# Designing a minibinder against Cas2

The site on the bacterial CRISPR-associated endoribonuclease Cas2 poses a problem of mixed chemistry. A helix rich in lysine and arginine also exposes alanines, a histidine and an isoleucine, with methionine, phenylalanine and a proline-rich loop nearby. A binder has to cover these nonpolar surfaces while compensating for the water it strips from the charged groups.

Target sequence: MWIYVMFDLPTNTKAQRKAAAGFRHDLIKDGFQMMQFSVYIRHCATGENALVHINRVEAMVPAEGIVTVLKVTDRQFSDTRTFVGRKTTPPPPAPLQLELF

The starting design is a helical minibinder of 93 residues: SEEEKREKLEREVRRLEKEFESLERYADRYSPEELKKLLLPLVEDVEVFFGLSDESAQYFIKEIKSAESIDELKRILARIRSAFRSLVKKKRQ

Modelled complex:
């Protein structure tokens, strides 16, 4: 199972920036990695394991903003297609913070 | 414990240094708008985890949002990294 966490969090005030950075940090500590801007992913061995992490994400959600969680199978994840605009060069894949695991 | 606090600090330092290194190495591969989206969270992390002042953070955010070229953004990135390293030195004592 793979979990996608997609969010839109306000960052106009210091308090909002603290909440947004805290949320991103909490995701990383829980084993998520950034797939692209505001989209984080995690592999989970089972559906039960995925539910544990989904429940943790719910508890991490800041007071302001929107967080959407999508659970997919390993097959659906491997079938994911990424398209890059011809004026855009994708950055090389890099682990966000492997030391946090 | 102090050992746990030091270890957590060094993990965050390594995490941000990897992000700075990646952005500096590959900056020319982004459009200005893409690079802005990557720089803004970086300022937020330096502010929240390393104590960049609100005044400095807002100044960097304003500069990033108003930049029109990759070259401007690369100069801003270098200044953010310099501020980060200064703050790391203070936290290490």
């Amino acid at each position: 199972m793979w979990i996608y966490v997609m969010f839109d969090l306000p960052t106009n005030t210091k308090a909002q920036r603290k909440a947004a950075a805290g949320f991103r940090h909490d995701l990383i500590k829980d084993g998520f990695q950034m797939m692209q801007f505001s989209v984080y992913i995690r592999h989970c061995a089972t559906g039960e394991n995925a539910l544990v992490h989904i429940n943790r994400v719910e508890a991490m959600v800041p007071a302001e903003g929107i967080v959407t969680v999508l659970k997919v199978t390993d097959r659906q994840f491997s079938d994911t297609r990424t398209f890059v605009g011809r004026k855009t060069t994708p950055p090389p894949p890099a682990p966000l913070q492997l030391e946090l695991f | 414990s102090e050992e746990e606090k030091r270890e957590k600090l060094e993990r965050e330092v390594r995490r941000l240094e990897k992000e700075f290194e990646s952005l500096e190495r590959y900056a020319d591969r982004y459009s200005p708008e893409e690079l802005k989206k990557l720089l803004l969270p970086l300022v937020e992390d330096v502010e929240v985890f390393f104590g960049l002042s609100d005044e400095s953070a807002q100044y960097f955010i304003k500069e990033i949002k108003s930049a029109e070229s990759i070259d401007e953004l690369k100069r801003i990135l270098a200044r953010i990294r310099s501020a980060f390293r200064s703050l790391v030195k203070k936290k290490r004592q």

All structures and binding effects here are computed estimates, which only experiments could confirm. Each design applies script-chosen replacements to the running best. Replacements are always in the binder, and target residues are labelled as such.

Design 1. Pro32Leu changes a residue with no steady target contact, and Pro41Glu changes one in helix 2 that rests against target Phe37. Predicted target engagement improves relative to the start, and both replacements are carried forward. Glu41 keeps the Phe37 contact and adds packing and a salt bridge with target Arg24, while binder Arg29 gains contact with target Pro90. Leu32 makes no steady contact. Reaching Arg24 plausibly helps, though removing prolines may also steady the helix.

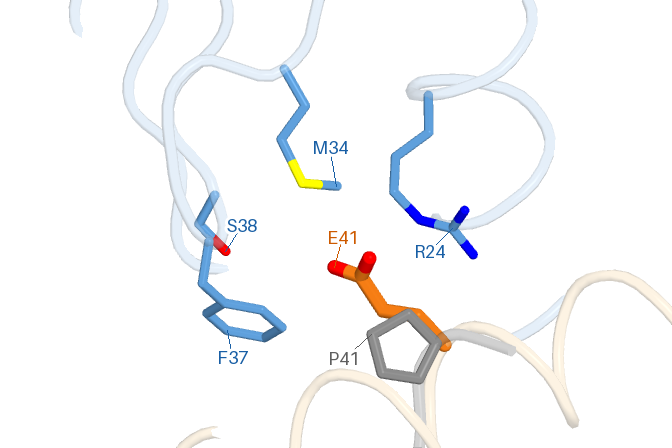
Pro41Glu beside target Arg24 and Phe37, with the old side chain gray, the new one orange and target residues blue. Throughout, dashed lines are the polar contacts of just the one model drawn; the description keeps to bonds found in a majority of the models.

Design 2. The replacements are Glu12Asp, Tyr26Asn, Glu41Gln and Leu52Met. Glu12 hydrogen-bonds to target His25, Tyr26 touches target Pro93, Glu41 meets target Arg24 and Phe37, and Leu52 has no steady partner. When these are applied, modelled binding should persist about unchanged, and the running best stays. Asp12 loses His25, while Asn26 still touches Pro93. Gln41 retains only the packing against Arg24, suggesting that reaching this arginine may matter more here than pairing with its charge.

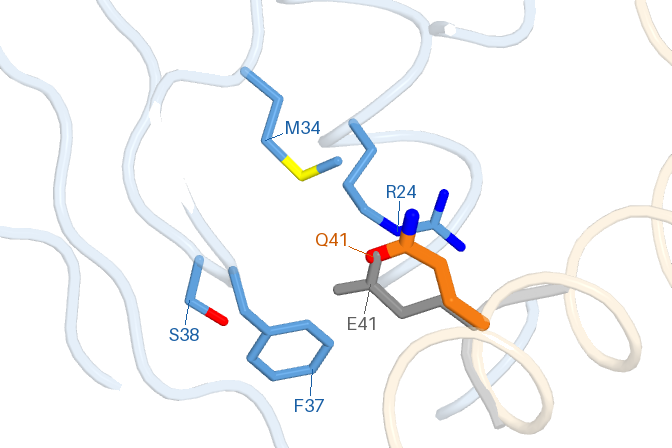
Glu41Gln with target Arg24, Met34 and Phe37.

Design 3. Glu19Thr, Arg29Gln, Glu44Asp and Glu47Asp come together. Glu19 grazes target Gln97, and Arg29 lies along target Pro90 to Pro92. Glu44 touches target Thr11 and Arg17 and pairs with target Arg24, while Glu47 pairs with Arg17. By the model's reckoning, this variant is a far weaker binder than the running best. It has no reliable bound position. The shorter aspartates may fall short of the arginines, but no replacement is isolated.

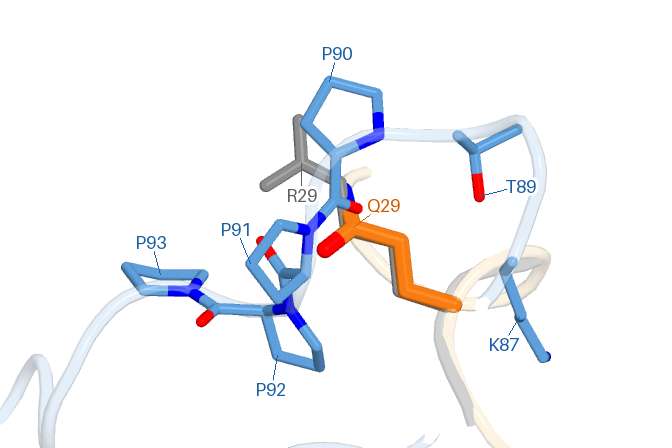
Arg29Gln laid onto the earlier pose, beside target Thr89 to Pro93.

Design 4. Glu12Asp shortens the partner of target His25, and Arg29Tyr replaces the arginine that hydrogen-bonds to the backbone of target Pro91. What the pair is predicted to do to binding is leave it about as is, so neither is kept. Asp12 only brushes His25, and Tyr29 only brushes target Pro92 and Pro93. Neither original hydrogen bond appears essential.

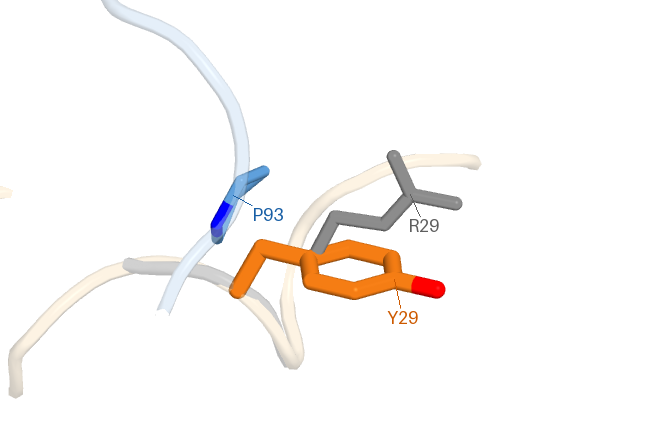
Arg29Tyr near target Pro93, with the old binder laid onto the new pose.

Design 5. Glu12Asp accompanies Lys37Leu, Glu47Thr and Phe49Leu. On the target, Glu12 meets His25, Lys37 lies against Phe37, Glu47 pairs with Arg17, and Phe49 covers Ala21 and His25. Computed target engagement is greatly reduced relative to the running best, and no dependable complex emerges. Since Asp12 is tolerated in designs 2 and 4, the three helix 2 replacements are the likelier cause.

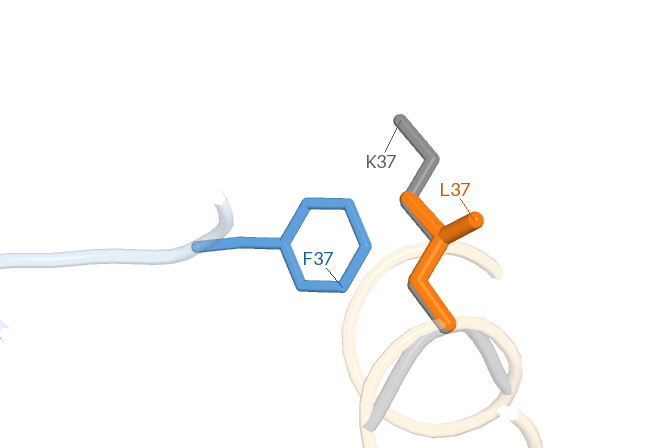
Lys37Leu laid onto the earlier pose, next to target Phe37.

Design 6. Arg29Lys alters the contact with the target's proline-rich loop, and Ile61Val trims a helix 3 residue that touches target Arg17. When both are applied, predicted binding should weaken sharply. The binder cannot be placed with confidence. Position 29 accepts tyrosine, so lost packing against Arg17 is a reasonable suspect, though the contacts do not explain so large an effect.

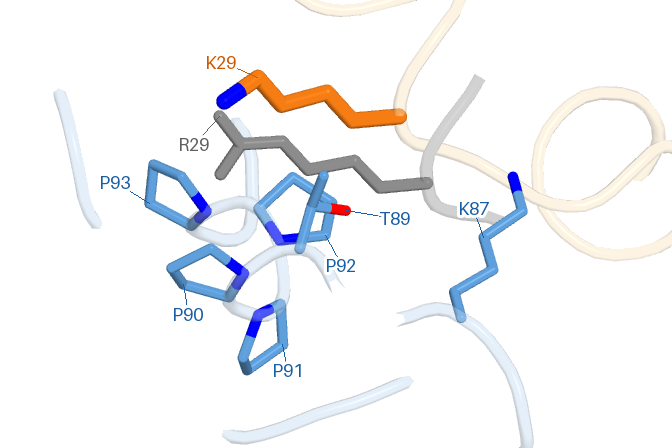
Arg29Lys alongside target Lys87 and Thr89 to Pro93.

Design 7. Glu44Pro removes an acid paired with target Arg24, and Asp54Tyr removes one that touches target Lys14 and pairs with target Arg17. The model rates this variant a far weaker binder than the running best, with no settled placement. Proline may disrupt helix 2, and tyrosine cannot replace the negative charge at position 54; either could account for the loss.

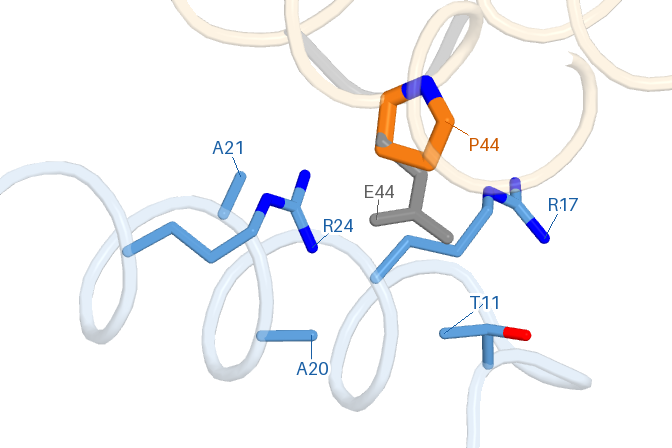
Glu44Pro among target Thr11, Arg17 and Arg24.

Design 8. Asp54Glu lengthens the acid beside target Lys14 and Arg17, and Gln58Leu changes a residue that grazes Arg17. What these are expected to do to binding is strengthen it, and both join the running best. The new residues keep the same contacts, while binder Tyr26 and Arg29 lose their packing against target Pro93 and Pro90, respectively. The contacts do not explain the gain, though glutamate and leucine both suit helices and may stabilize helix 3.

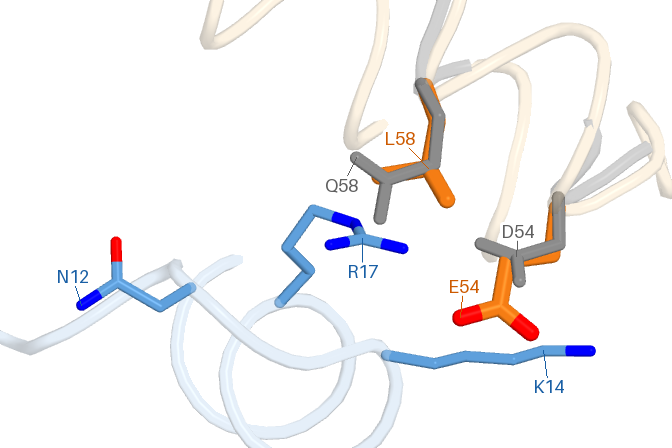
Asp54Glu and Gln58Leu with target Asn12, Lys14 and Arg17.

Design 9. The replacements are Glu19Asp, Tyr26Leu, Arg29Lys and Glu41Arg. Glu19 and Tyr26 now lack steady contacts, Arg29 touches target Thr89, and Glu41 meets target Arg24 and Phe37. Predicted engagement falls far below that of the running best, leaving the bound arrangement uncertain. Arg41 would put a positive charge beside Arg24, a repulsion that the tolerated glutamine of design 2 avoids.

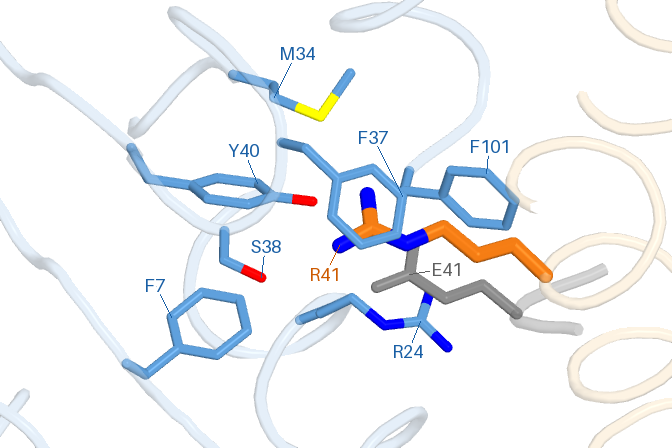
Glu41Arg with target Arg24, Met34, Phe37 and Tyr40.

Design 10. Glu12Asn changes the hydrogen-bond partner of target His25, and Tyr26His changes a residue without steady contact. With both applied, modelled binding should weaken. The binder shifts: Asn12 touches target Leu98 and hydrogen-bonds to the backbone of target Glu99, His26 stays unengaged, and binder Phe49 leaves target Ala21. Because Asp12 gives up the His25 bond without evident cost, the shift seems the better explanation.

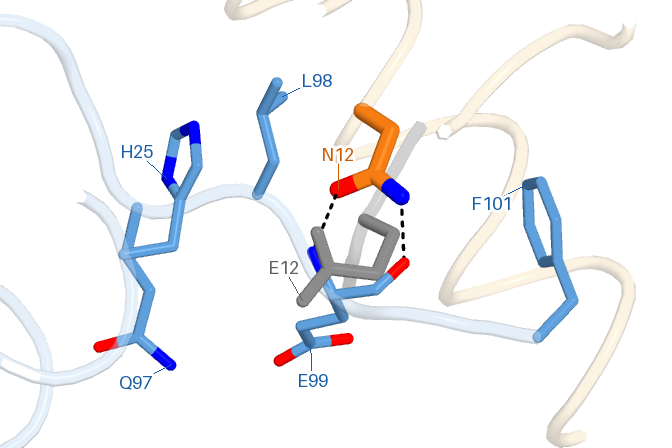
Glu12Asn with target His25, Leu98 and Glu99.

Design 11. Arg15Asn replaces a residue that skims target His25 and Ile28, and Asp45Asn neutralizes a salt-bridge partner of target Arg24. By the model's reckoning, the variant binds more weakly than the running best. Asn45 hydrogen-bonds to Arg24, and the binder moves, gaining contacts with target Pro93, Leu96, Leu98, Leu100 and Phe101 while its Glu12 leaves His25. These contacts with the target's tail apparently do not make up for the lost charge pair and altered fit.

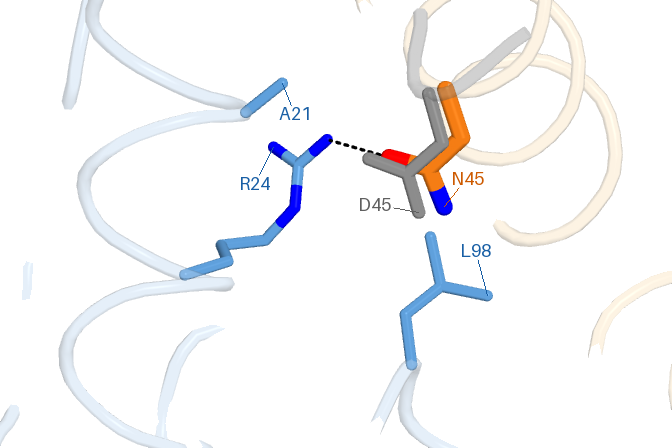
Asp45Asn with target Ala21, Arg24 and Leu98.

Design 12. Arg29Phe changes the residue against target Thr89, and Glu44Lys reverses a charge beside target Thr11, Arg17 and Arg24. What this does to computed binding is weaken it greatly. No reliable complex is found. An aromatic ring at position 29 is tolerated in design 4, so a lysine between two target arginines is the likelier problem.

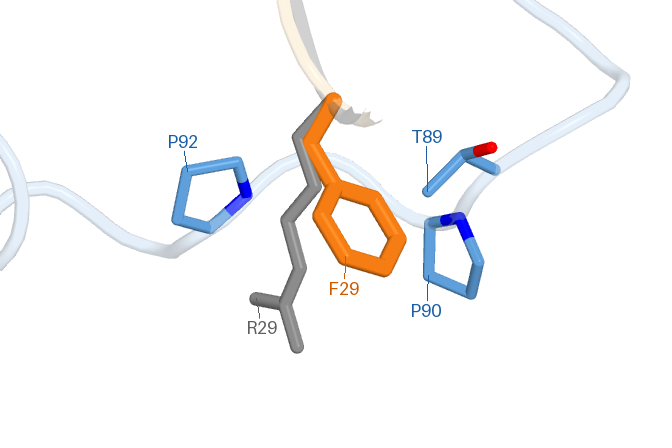
Arg29Phe laid onto the earlier pose, near target Thr89, Pro90 and Pro92.

Design 13. Leu38Phe enlarges a residue in light contact with target Met34 and Phe37, and Glu47Lys reverses the charge of a partner of target Arg17. Predicted target engagement is much reduced relative to the running best, and the binder's position is unresolved. Repulsion from Arg17 is plausible, although crowding by the new ring could contribute.

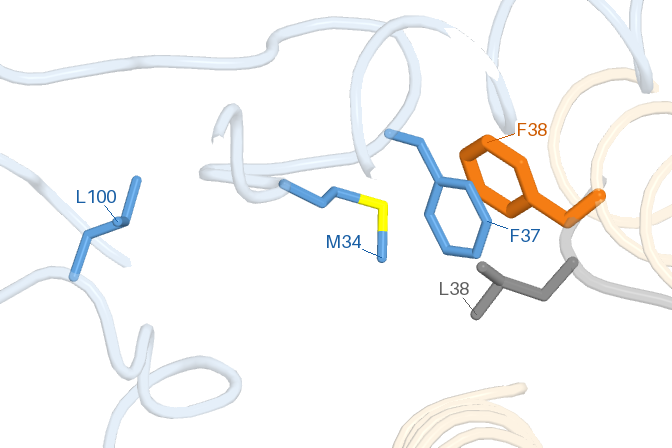
Leu38Phe with target Met34, Phe37 and Leu100.

Design 14. Lys37Gly removes a side chain lying against target Phe37, and Leu38Glu puts an acid where leucine skims target Met34 and Phe37. When these are applied, binding is expected to weaken severely. The model finds no convincing placement. Glycine offers little packing and loosens helices, while glutamate brings charge to a nonpolar patch, so both may do harm.

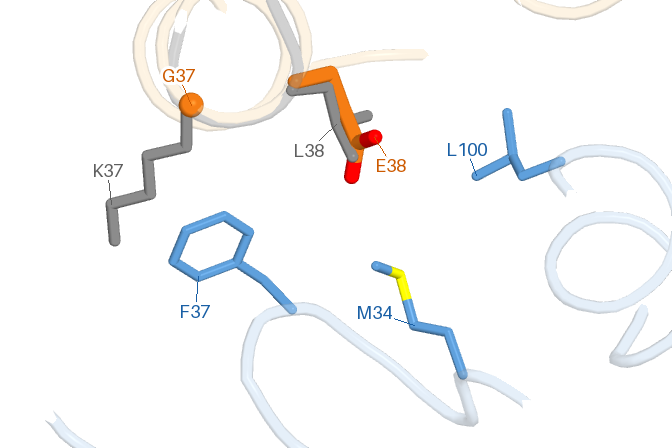
Lys37Gly and Leu38Glu laid onto the earlier pose, by target Met34 and Phe37.

Design 15. Glu12Arg, Ser22Tyr, Lys37Val and Glu47Thr are combined. Ser22 has no steady partner, while the other three meet target His25, Phe37 and Arg17, respectively. The model makes this a far weaker binder than the running best, without a trustworthy bound structure. As in design 5, Lys37 and Glu47 are lost together, which hints that at least one matters.

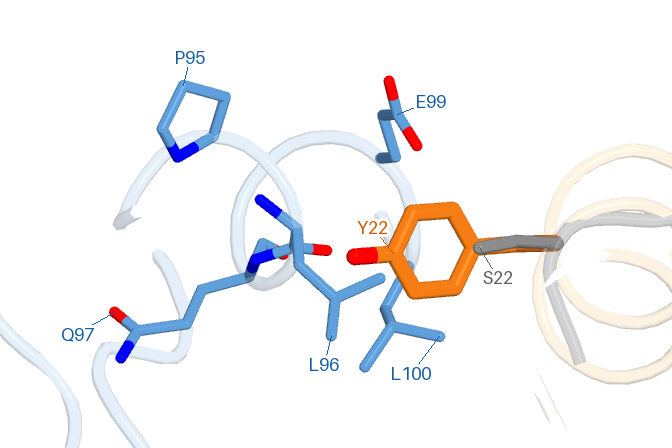
Ser22Tyr laid onto the earlier pose, near target Leu96, Gln97 and Leu100.

Design 16. The replacements are Asp45Ser, Val48Asp, Leu58Ile and Ile61Val. Asp45 pairs with target Arg24, Val48 sits against target Lys18 and Ala21, and Ile61 touches target Arg17, which Leu58 only grazes. What the set is predicted to do to binding is weaken it drastically, and its contacts cannot be assigned. Burying an acid against Ala21 is probably costly, but the Arg24 salt bridge also goes, and Val61 recurs from design 6.

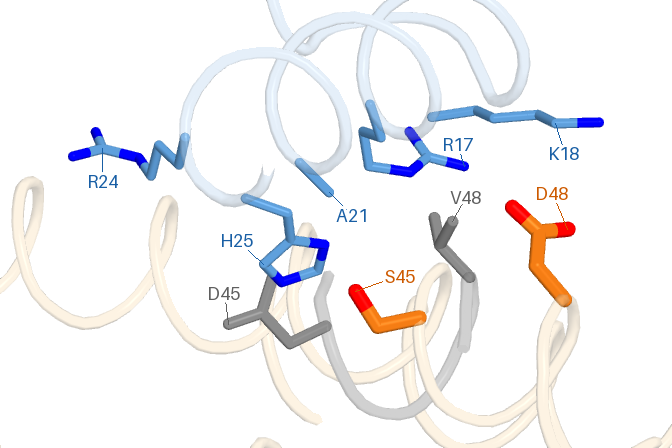
Val48Asp and Asp45Ser facing target Lys18, Ala21 and Arg24.

Design 17. Arg15Trp and Leu58Tyr place large rings where the old residues lightly touch the target, Arg15 at His25 and Ile28, and Leu58 at Arg17. Modelled engagement is greatly reduced relative to the running best, with no clear bound position. The rings may crowd the interface, but such light contacts leave the cause open.

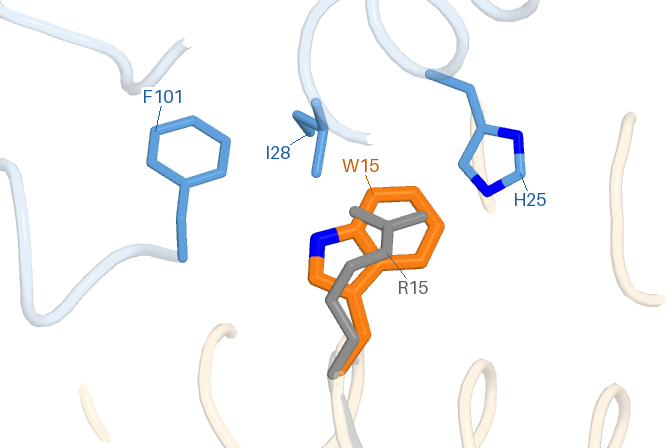
Arg15Trp laid onto the earlier pose, beside target His25, Ile28 and Phe101.

Design 18. Lys5His, Lys8Asn and Glu34Leu change residues without steady contacts in the running best, while Glu44Tyr replaces the acid that touches target Thr11 and Arg17 and pairs with target Arg24. When all four are applied, predicted binding should strengthen, and they are carried forward. Tyr44 gives up the salt bridge, keeps the packing and hydrogen-bonds to Thr11. Leu34 reaches target Phe37, while His5 and Asn8 remain unengaged. Either new interaction could explain the gain, and binder Glu41 and Asp45 still balance Arg24.

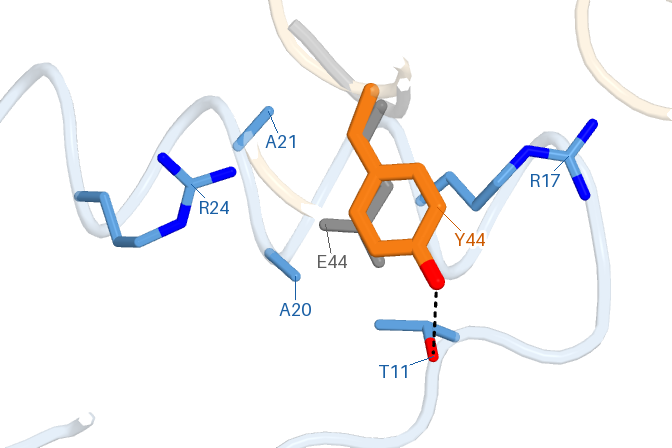
Glu44Tyr among target Thr11, Arg17 and Arg24.

Design 18 is the overall best, with a confidently modelled interface and predicted binding far better than at the start. It carries Lys5His, Lys8Asn, Pro32Leu, Glu34Leu, Pro41Glu, Glu44Tyr, Asp54Glu and Gln58Leu.

Final sequence: SEEEHRENLEREVRRLEKEFESLERYADRYSLELLKKLLLELVYDVEVFFGLSEESALYFIKEIKSAESIDELKRILARIRSAFRSLVKKKRQ

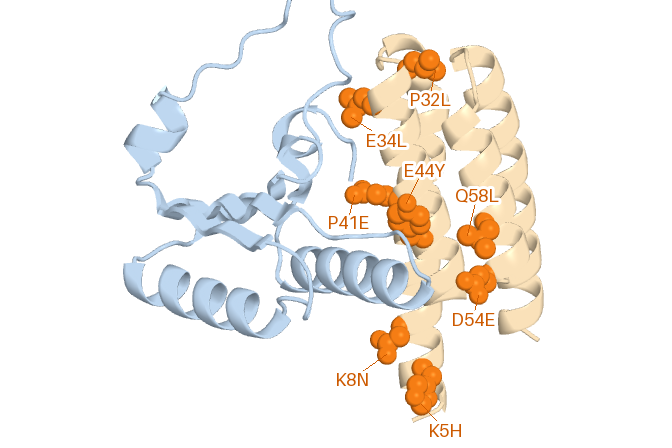
The whole final complex, with the target pale blue, the binder pale orange and side chains that differ from the start as orange spheres.

## What this target wants from a binder

The predictions favor an interface carried by binder helix 2 with support from helix 3. Every design changes several residues, so preferences at single positions are inferences.

Acids are favored around the target's arginines: Glu47 and Glu54 at target Arg17, and Asp45 and Glu41 at target Arg24, although glutamine appears acceptable at position 41. Position 44 need not be acidic, since the best design has a tyrosine that lies against Arg17 and hydrogen-bonds to target Thr11.

The predictions also favor nonpolar cover. Binder Val48 and Phe49 sit over target Ala21, Ile61 rests against target Arg17, and Leu34, Leu38 and Lys37 gather around target Phe37. In helix 1, the hydrogen bonds from positions 12 and 29 seem dispensable, and moving toward the target's tail brings no predicted benefit.

The changes to avoid, on these predictions, are positive charge at binder positions 41, 44 and 47, acids at 38 and 48, and proline or glycine within helix 2. Removing the acid at 45, 47 or 54, shortening the acids at 44 and 47, trimming Ile61, and placing large rings at 15 and 58 also appear only in designs predicted to bind more weakly.